# Fitting a minibinder to a GIY-YIG domain

How can a small protein hold a surface where greasy side chains lie close to charged ones? Burying the former is favorable, but covering the latter costs them their water. That is the problem posed by this GIY-YIG domain-containing protein from Myxococcia. All structures and outcomes here are model-based predictions, untested by experiment.

The target sequence is MYKVYRGINHTKKEVYFGVAKDVKARRDGSHCRGGTKALKHWNCEKDRIVWKEISNHYKQERASQTAHALEKNYKHPQRFKNIQTSGI

The 74-residue starting binder is SSSLIEFKDPFSSMAWLMALMGPSLDAFRRYFPGLSPRTLQRLYTRARRAVRAFYREDAAEAAADDDDDEEEEQ

Backbone model:
Amino acid sequence: MYKVYRGINHTKKEVYFGVAKDVKARRDGSHCRGGTKALKHWNCEKDRIVWKEISNHYKQERASQTAHALEKNYKHPQRFKNIQTSGI
Amino acid sequence: SSSLIEFKDPFSSMAWLMALMGPSLDAFRRYFPGLSPRTLQRLYTRARRAVRAFYREDAAEAAADDDDDEEEEQ
């Protein structure tokens, strides 16, 4: 089961969309410890970051298509920047 | 609010994406040409409601910060 998830960094005014089988592990391991290039400027200890799971998919391709569509089309009400992730 | 997410079939997943990307009914029809007008309308309405709820949650979260900012200035 592949999950599409979203992080909103209210401190940096940025939005990130990702895909993982285990969102908690990906969030705590890669995103908060500098393992994700696009998020290495996020500070999970000081920044106000809200994480949410968006959807579940049996196939990775569908999850990736969903995350890509969200990255392209999501418009945060305060106009936060969508972080661009290549290769989705 | 967390119920925005799982559709049990490919048409429902695509309907949600279409509603997020382009909410016009005409655009929605181009992705689902085999559905009856009544079925298409019901799917479109359901998808739009889910997307509106999704954005409403985000706006409420941001509006709480705006209320604090306005009080700080006062």
């Amino acid at each position: 089961m592949y999950k599409v998830y979203r992080g909103i960094n209210h401190t940096k005014k940025e939005v990130y969309f990702g895909v993982a089988k285990d969102v908690k592990a990906r969030r705590d391991g890669s995103h908060c410890r500098g393992g994700t290039k696009a998020l290495k400027h996020w500070n999970c200890e000081k920044d106000r970051i809200v994480w949410k799971e968006i959807s579940n998919h049996y196939k990775q391709e569908r999850a990736s298509q969903t995350a890509h569509a969200l990255e392209k089309n999501y418009k945060h009400p305060q106009r936060f920047k969508n972080i661009q992730t290549s290769g989705i | 609010s967390s119920s925005l997410i799982e559709f049990k079939d490919p048409f429902s997943s695509m309907a949600w994406l279409m509603a997020l990307m382009g909410p016009s009914l005409d655009a929605f029809r181009r992705y689902f040409p085999g559905l009856s007008p009544r079925t298409l309308q019901r799917l479109y309405t359901r998808a739009r409601r889910a997307v509106r709820a999704f954005y409403r949650e985000d706006a409420a979260e941001a509006a709480a910060d705006d209320d604090d900012d306005e009080e700080e200035e006062q």

The binder's first helix lies against the target's helical face, around T66, A69 and L70. Its third helix runs past the target's I54 and Y74 toward the basic R6, K52 and R48. Each design is made from the current lead, the best so far, and compared with it.

## The basic patch and its surroundings

What happens if the binder swaps L to V at position 4, D to Q at 58 and E to R at 61? L4 grazes the target's I54, D58 forms a salt bridge with its R6 and a hydrogen bond with Y74, and E61 rests against its H10 and V50. The design ranks lower, with no reliable pose. Losing acids near basic residues may hurt, but no single swap can be blamed.

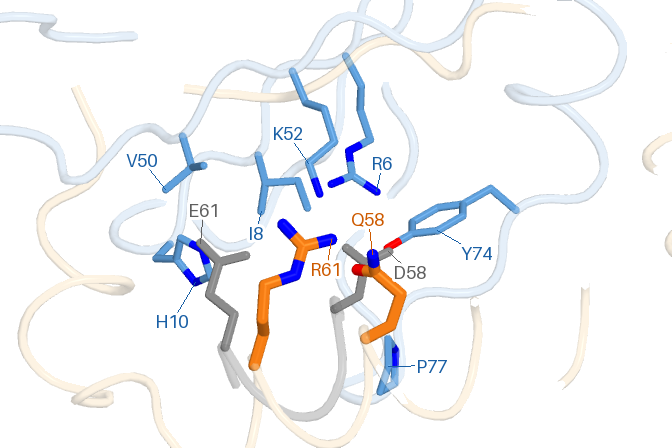
D to Q at 58 and E to R at 61, overlaid on the earlier pose near the target's R6, K52 and Y74, with old side chains gray, new ones orange and target residues blue. Dashes in these pictures mark polar contacts in a single prediction; the description keeps to bonds found in a majority of the models.

How about I to L at position 5, E to L at 6 and D to K at 58? I5 and E6 only skim the target's strand around N56, while D58 pairs with the target's R6. Predicted binding is reduced, and the pose is again uncertain. Lysine could repel that arginine, though the other swaps may contribute.

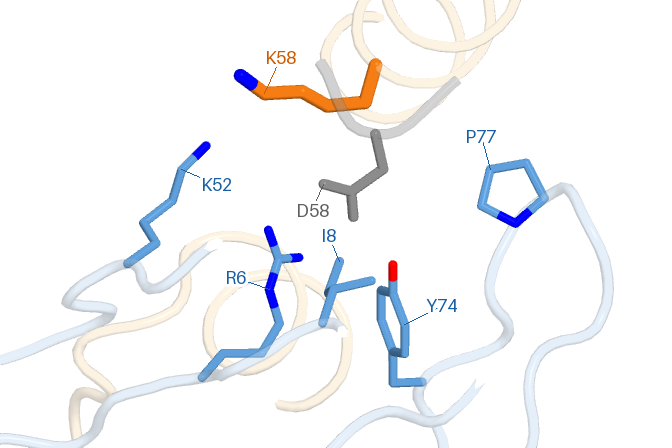
D to K at 58, overlaid on the earlier pose near the target's R6, K52 and Y74.

What does S to E at position 13 do? This serine, in the first helix, has no lasting contact with the target. The design ranks higher and becomes the current lead. The glutamate forms a salt bridge with the target's R62 and a hydrogen bond with its H57, while the binder's I5 gains backbone pairing with the target's N56. Some packing elsewhere is lost, but the new charge pair probably helps anchor this end of the binder.

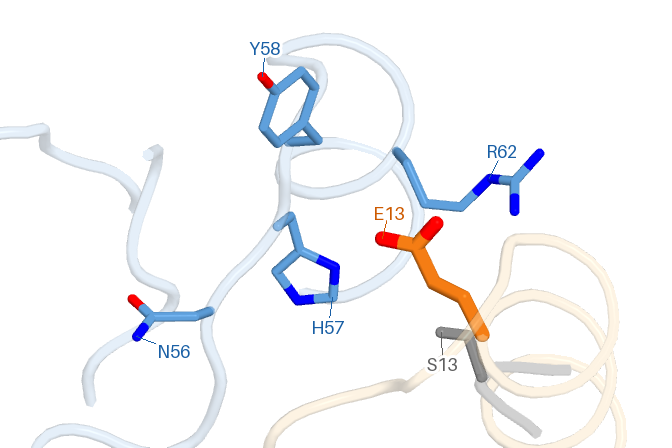
S to E at 13, beside the target's H57 and R62.

## The rims of the interface

Does D to G at position 65 matter? In the current lead, this third-helix aspartate only brushes the target's H10 and R48. Predicted binding is essentially unchanged, so the lead stays. Glycine still grazes R48, suggesting that the acid adds little here.

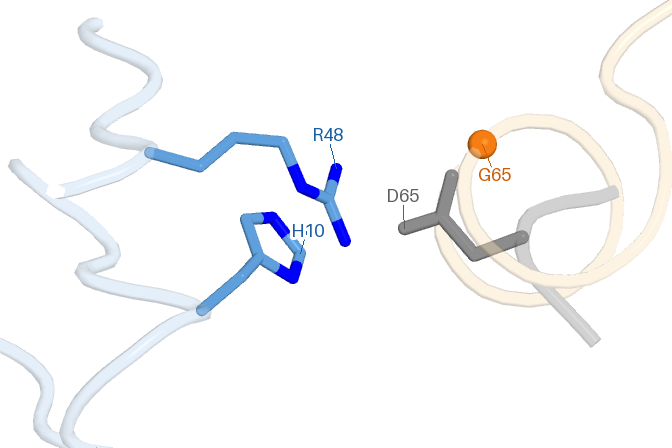
D to G at 65, near the target's H10 and R48.

What about L to S at position 4? This loop leucine now lies along the target's strand from E53 to N56. The design ranks about level and is not kept. Serine still touches the target's E53 and I54 and hydrogen-bonds to N56, perhaps offsetting the lost packing.

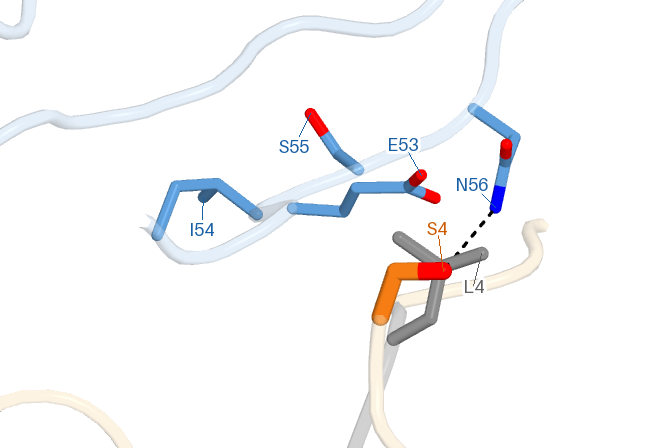
L to S at 4, along the target's E53 to N56.

And L to F at position 4, replacing the same strand-covering leucine? This design scores below the lead. The ring reaches only the target's E53 and I54, and the binder's E6 loses contact with N56. A bulky, rigid side chain may keep the loop from lying flat.

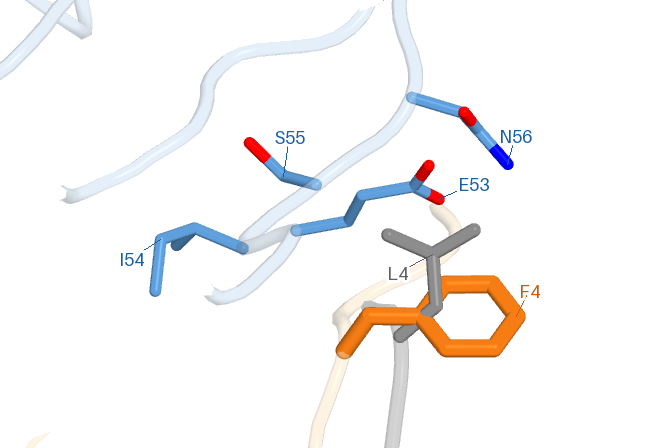
L to F at 4, along the target's E53 to N56.

How does D to E at position 65 fare, given the aspartate's faint contact with the target's H10 and R48? The ranking hardly moves, and the lead stands. The longer acid also grazes the target's V50, but apparently finds no firm partner.

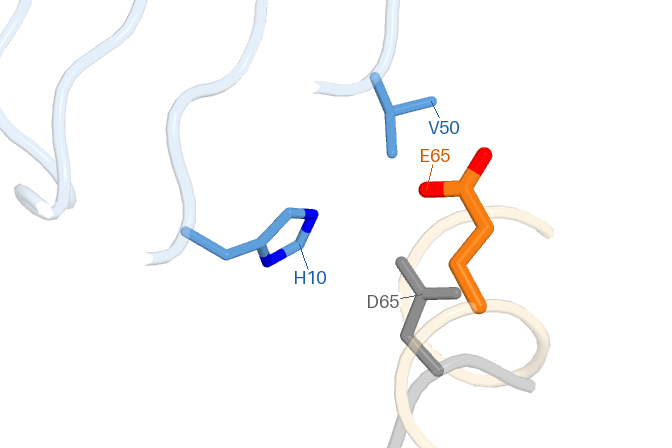
D to E at 65, with the old binder overlaid on the new pose near the target's H10 and V50.

What follows from Y to F at position 55, D to G at 65 and D to R at 66? Y55 lies against the target's Y74 and K75 and hydrogen-bonds to the backbone of N73 and K75. D65 is marginal, and D66 hydrogen-bonds to the target's Q78. The combination is predicted to improve binding, and all three swaps carry forward.

F55 keeps the Y74 contact, the G65 backbone hydrogen-bonds to the target's R48, and R66 has no steady partner. The target's K52 trades the binder's E57 for D58 as its salt-bridge partner. This rearrangement may help, but the gain cannot be assigned to one swap, and G65 alone was neutral.

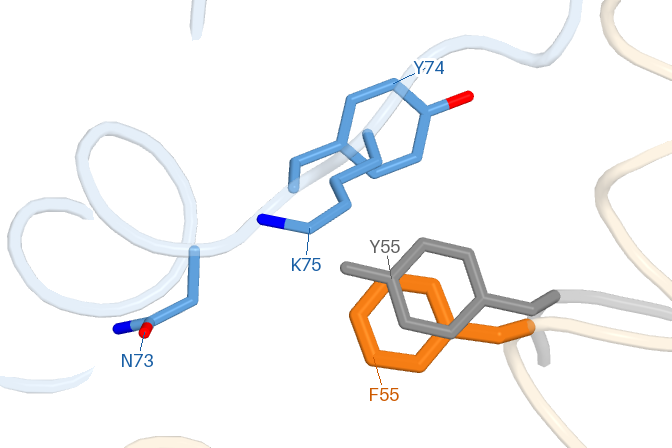
Y to F at 55, beside the target's N73, Y74 and K75.

## The binder's body and the target's strand

What comes of P to M at position 23, in a loop, with Y to F at 44, in the third helix? Neither original residue contacts the target consistently. The design scores above the lead and replaces it, bringing both swaps along. Neither new residue holds a contact either, so the interface does not explain the gain; an effect on the binder's own fold is possible.

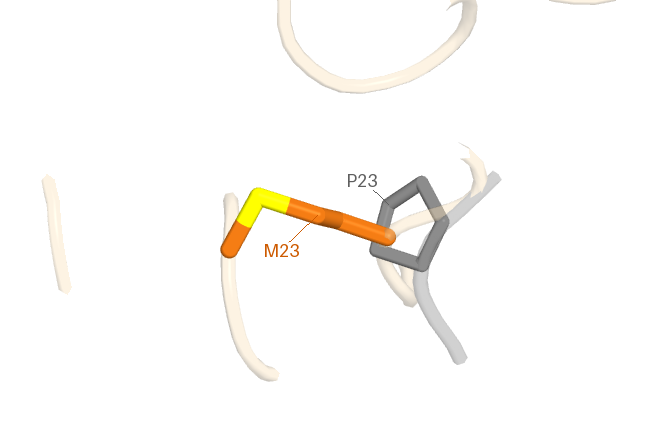
P to M at 23, with no target residue close enough to draw.

How does L to V at position 4 do alone, where leucine spans the target's E53 to N56? Predicted binding is about the same, and leucine stays. Valine touches just the target's E53 and S55, so full coverage of the strand seems unnecessary.

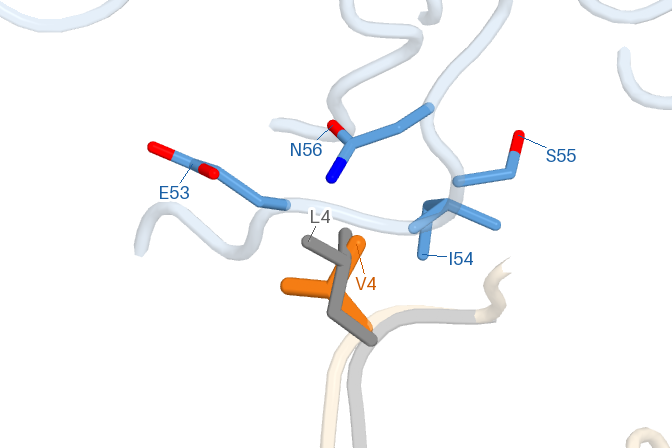
L to V at 4, along the target's E53 to N56.

What if L to V at position 4 comes with F to A at 54? L4 lines the strand, while the binder's F54 sits against the target's I54 and L70. The design ranks lower. Alanine gives up that packing and makes a backbone hydrogen bond to the target's K52, and several first-helix contacts vanish. Since valine alone was neutral, the missing ring is the likelier cause.

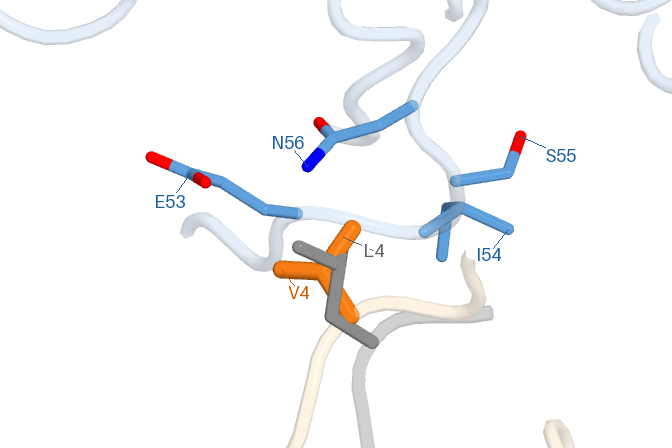
L to V at 4 in the double swap, along the target's E53 to N56.

What is the effect of I to F at position 5 with E to L at 13? I5 pairs its backbone with the target's I54 and N56 and touches S55, while E13 engages the target's H57 and R62. Predicted binding is sharply reduced, with no dependable pose. Leucine cannot make the salt bridge and phenylalanine may crowd the strand, but their effects cannot be separated.

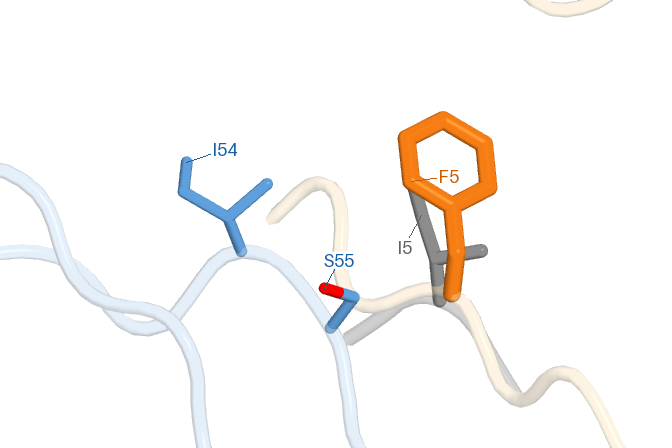
I to F at 5, near the target's I54 and S55.

## The hydrophobic center and helical face

What does F to A at position 54 do by itself, in place of the ring touching the target's I54 and L70? The design scores far below the lead. The pose shifts, alanine's backbone bonds to the target's K52, and the binder's L20 and E61 lose their packing against A69 and salt bridge to K52, respectively. The ring probably seats the binder by filling hydrophobic space. Why the drop was smaller alongside valine at 4 is unclear.

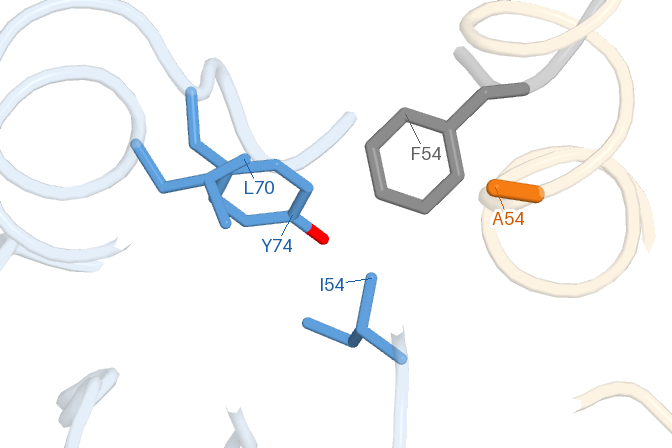
F to A at 54, near the target's I54, L70 and Y74.

And I to F at position 5, E to L at 13 and F to L at 54 together? The originals supply the strand pairing, the salt bridge to the target's R62 and the packing against its I54 and L70. This design ranks much lower and has no trustworthy pose. The first two swaps already caused a large drop, so we learn little about leucine at 54.

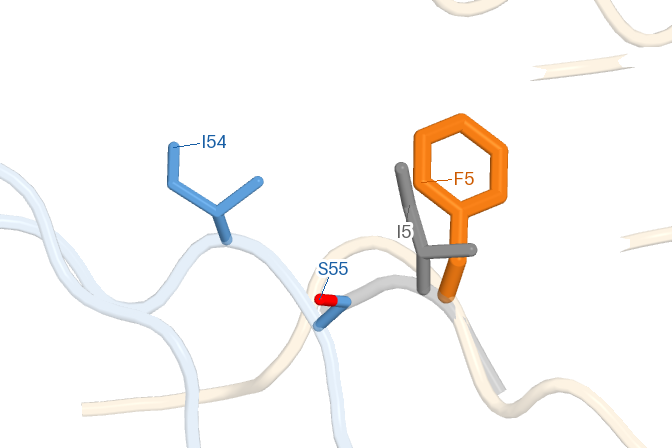
I to F at 5 in the triple swap, near the target's I54 and S55.

How does the first helix take L to F at position 17 and L to M at 20? L17 meets the target's Q65 and T66, and L20 its A69 and L70. The pair is predicted to impair binding greatly. F17 moves from T66 to A69, while M20 keeps leucine's contacts and adds the target's N73, including a backbone hydrogen bond. Added contacts need not mean better fit: the leucines may suit this face better in shape, though neither swap is isolated.

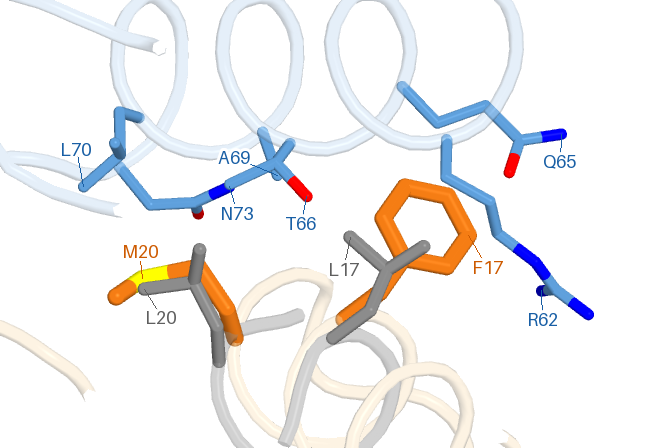
L to F at 17 and L to M at 20, against the target's Q65, T66, A69, L70 and N73.

## Around the binder's helices

What about A to G at position 47, a third-helix site with no steady target contact? The design ranks roughly level, leaving the lead in place. Glycine makes no lasting contact either. Elsewhere, hydrogen bonds to the target's K52 and H76 appear while the binder's F54 loses touch with L70, changes that may cancel.

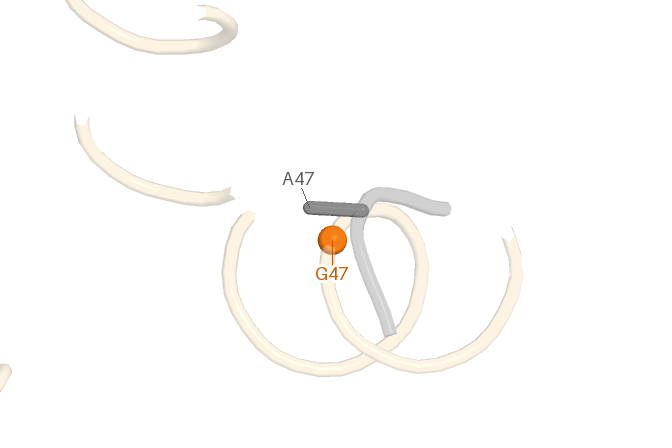
A to G at 47, with no target residue close enough to draw.

What does M to W at position 14 bring, where methionine leans on the target's R62? Predicted binding is reduced. Tryptophan touches the same arginine, so the contacts give no clear reason; its stiff ring may fit less well than a flexible chain.

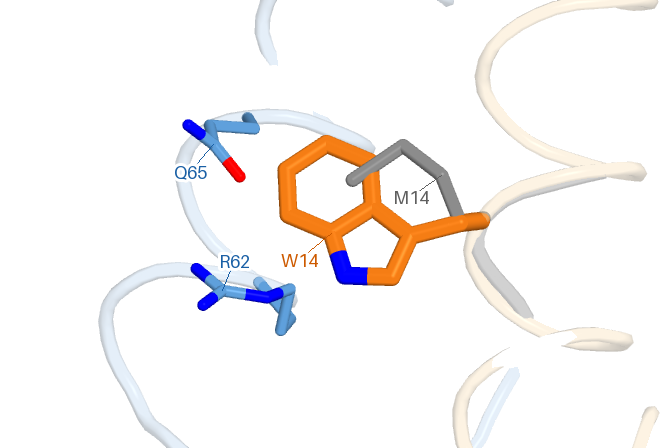
M to W at 14, near the target's R62 and Q65.

Does D to E at position 58 make a difference? The aspartate bridges to the target's R6 and K52 and hydrogen-bonds to Y74. Predicted binding is effectively unchanged, and aspartate is retained. Glutamate preserves these bonds and also rests against Y74, suggesting that charge matters more than exact length.

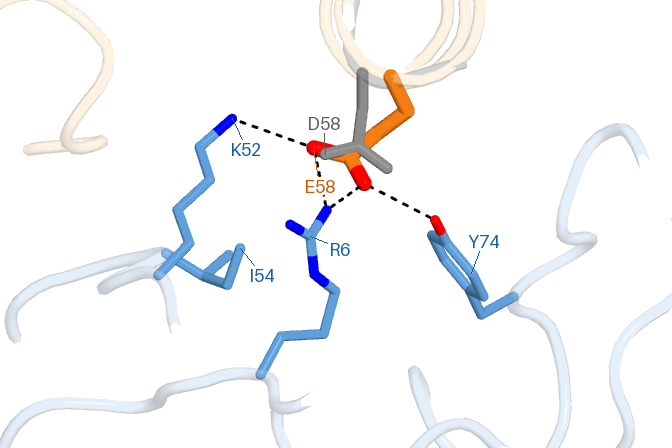
D to E at 58, among the target's R6, K52 and Y74.

## What this target wants

The best design carries E13, M23, F44, F55, G65 and R66. It ranks far above the start, with a confidently predicted interface.

Its sequence is SSSLIEFKDPFSEMAWLMALMGMSLDAFRRYFPGLSPRTLQRLFTRARRAVRAFFREDAAEAAAGRDDDEEEEQ

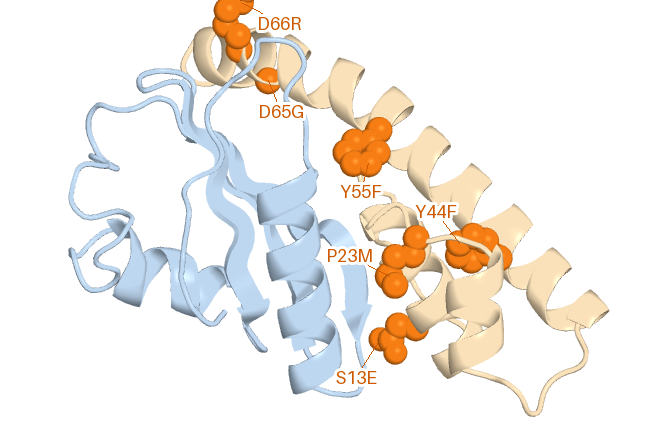
The final complex, with the target pale blue, the binder pale orange and side chains that differ from the start as orange spheres.

The predictions favor a hydrophobic center flanked by acids. Binder position 54 wants a large nonpolar side chain, here phenylalanine, against the target's I54 and L70. Leucines at 17 and 20 cover the target's helix, with methionines at 14 and 21 beside them, and the binder's F55 meets the target's Y74.

On one flank, the models favor glutamate at binder position 13, facing the target's H57 and R62. On the other, either acid at 58 serves its R6 and K52, with the binder's E61 also pairing with K52. The binder's I5 backbone pairs with the target's strand. Position 4 accepts leucine, valine or serine, and 65 is permissive among the residues tried.

The predictions argue against alanine at binder position 54, phenylalanine at 4, tryptophan at 14, and phenylalanine at 17 combined with methionine at 20. Removing the acid at 13 or 58 also looks risky, though that evidence comes from combined swaps.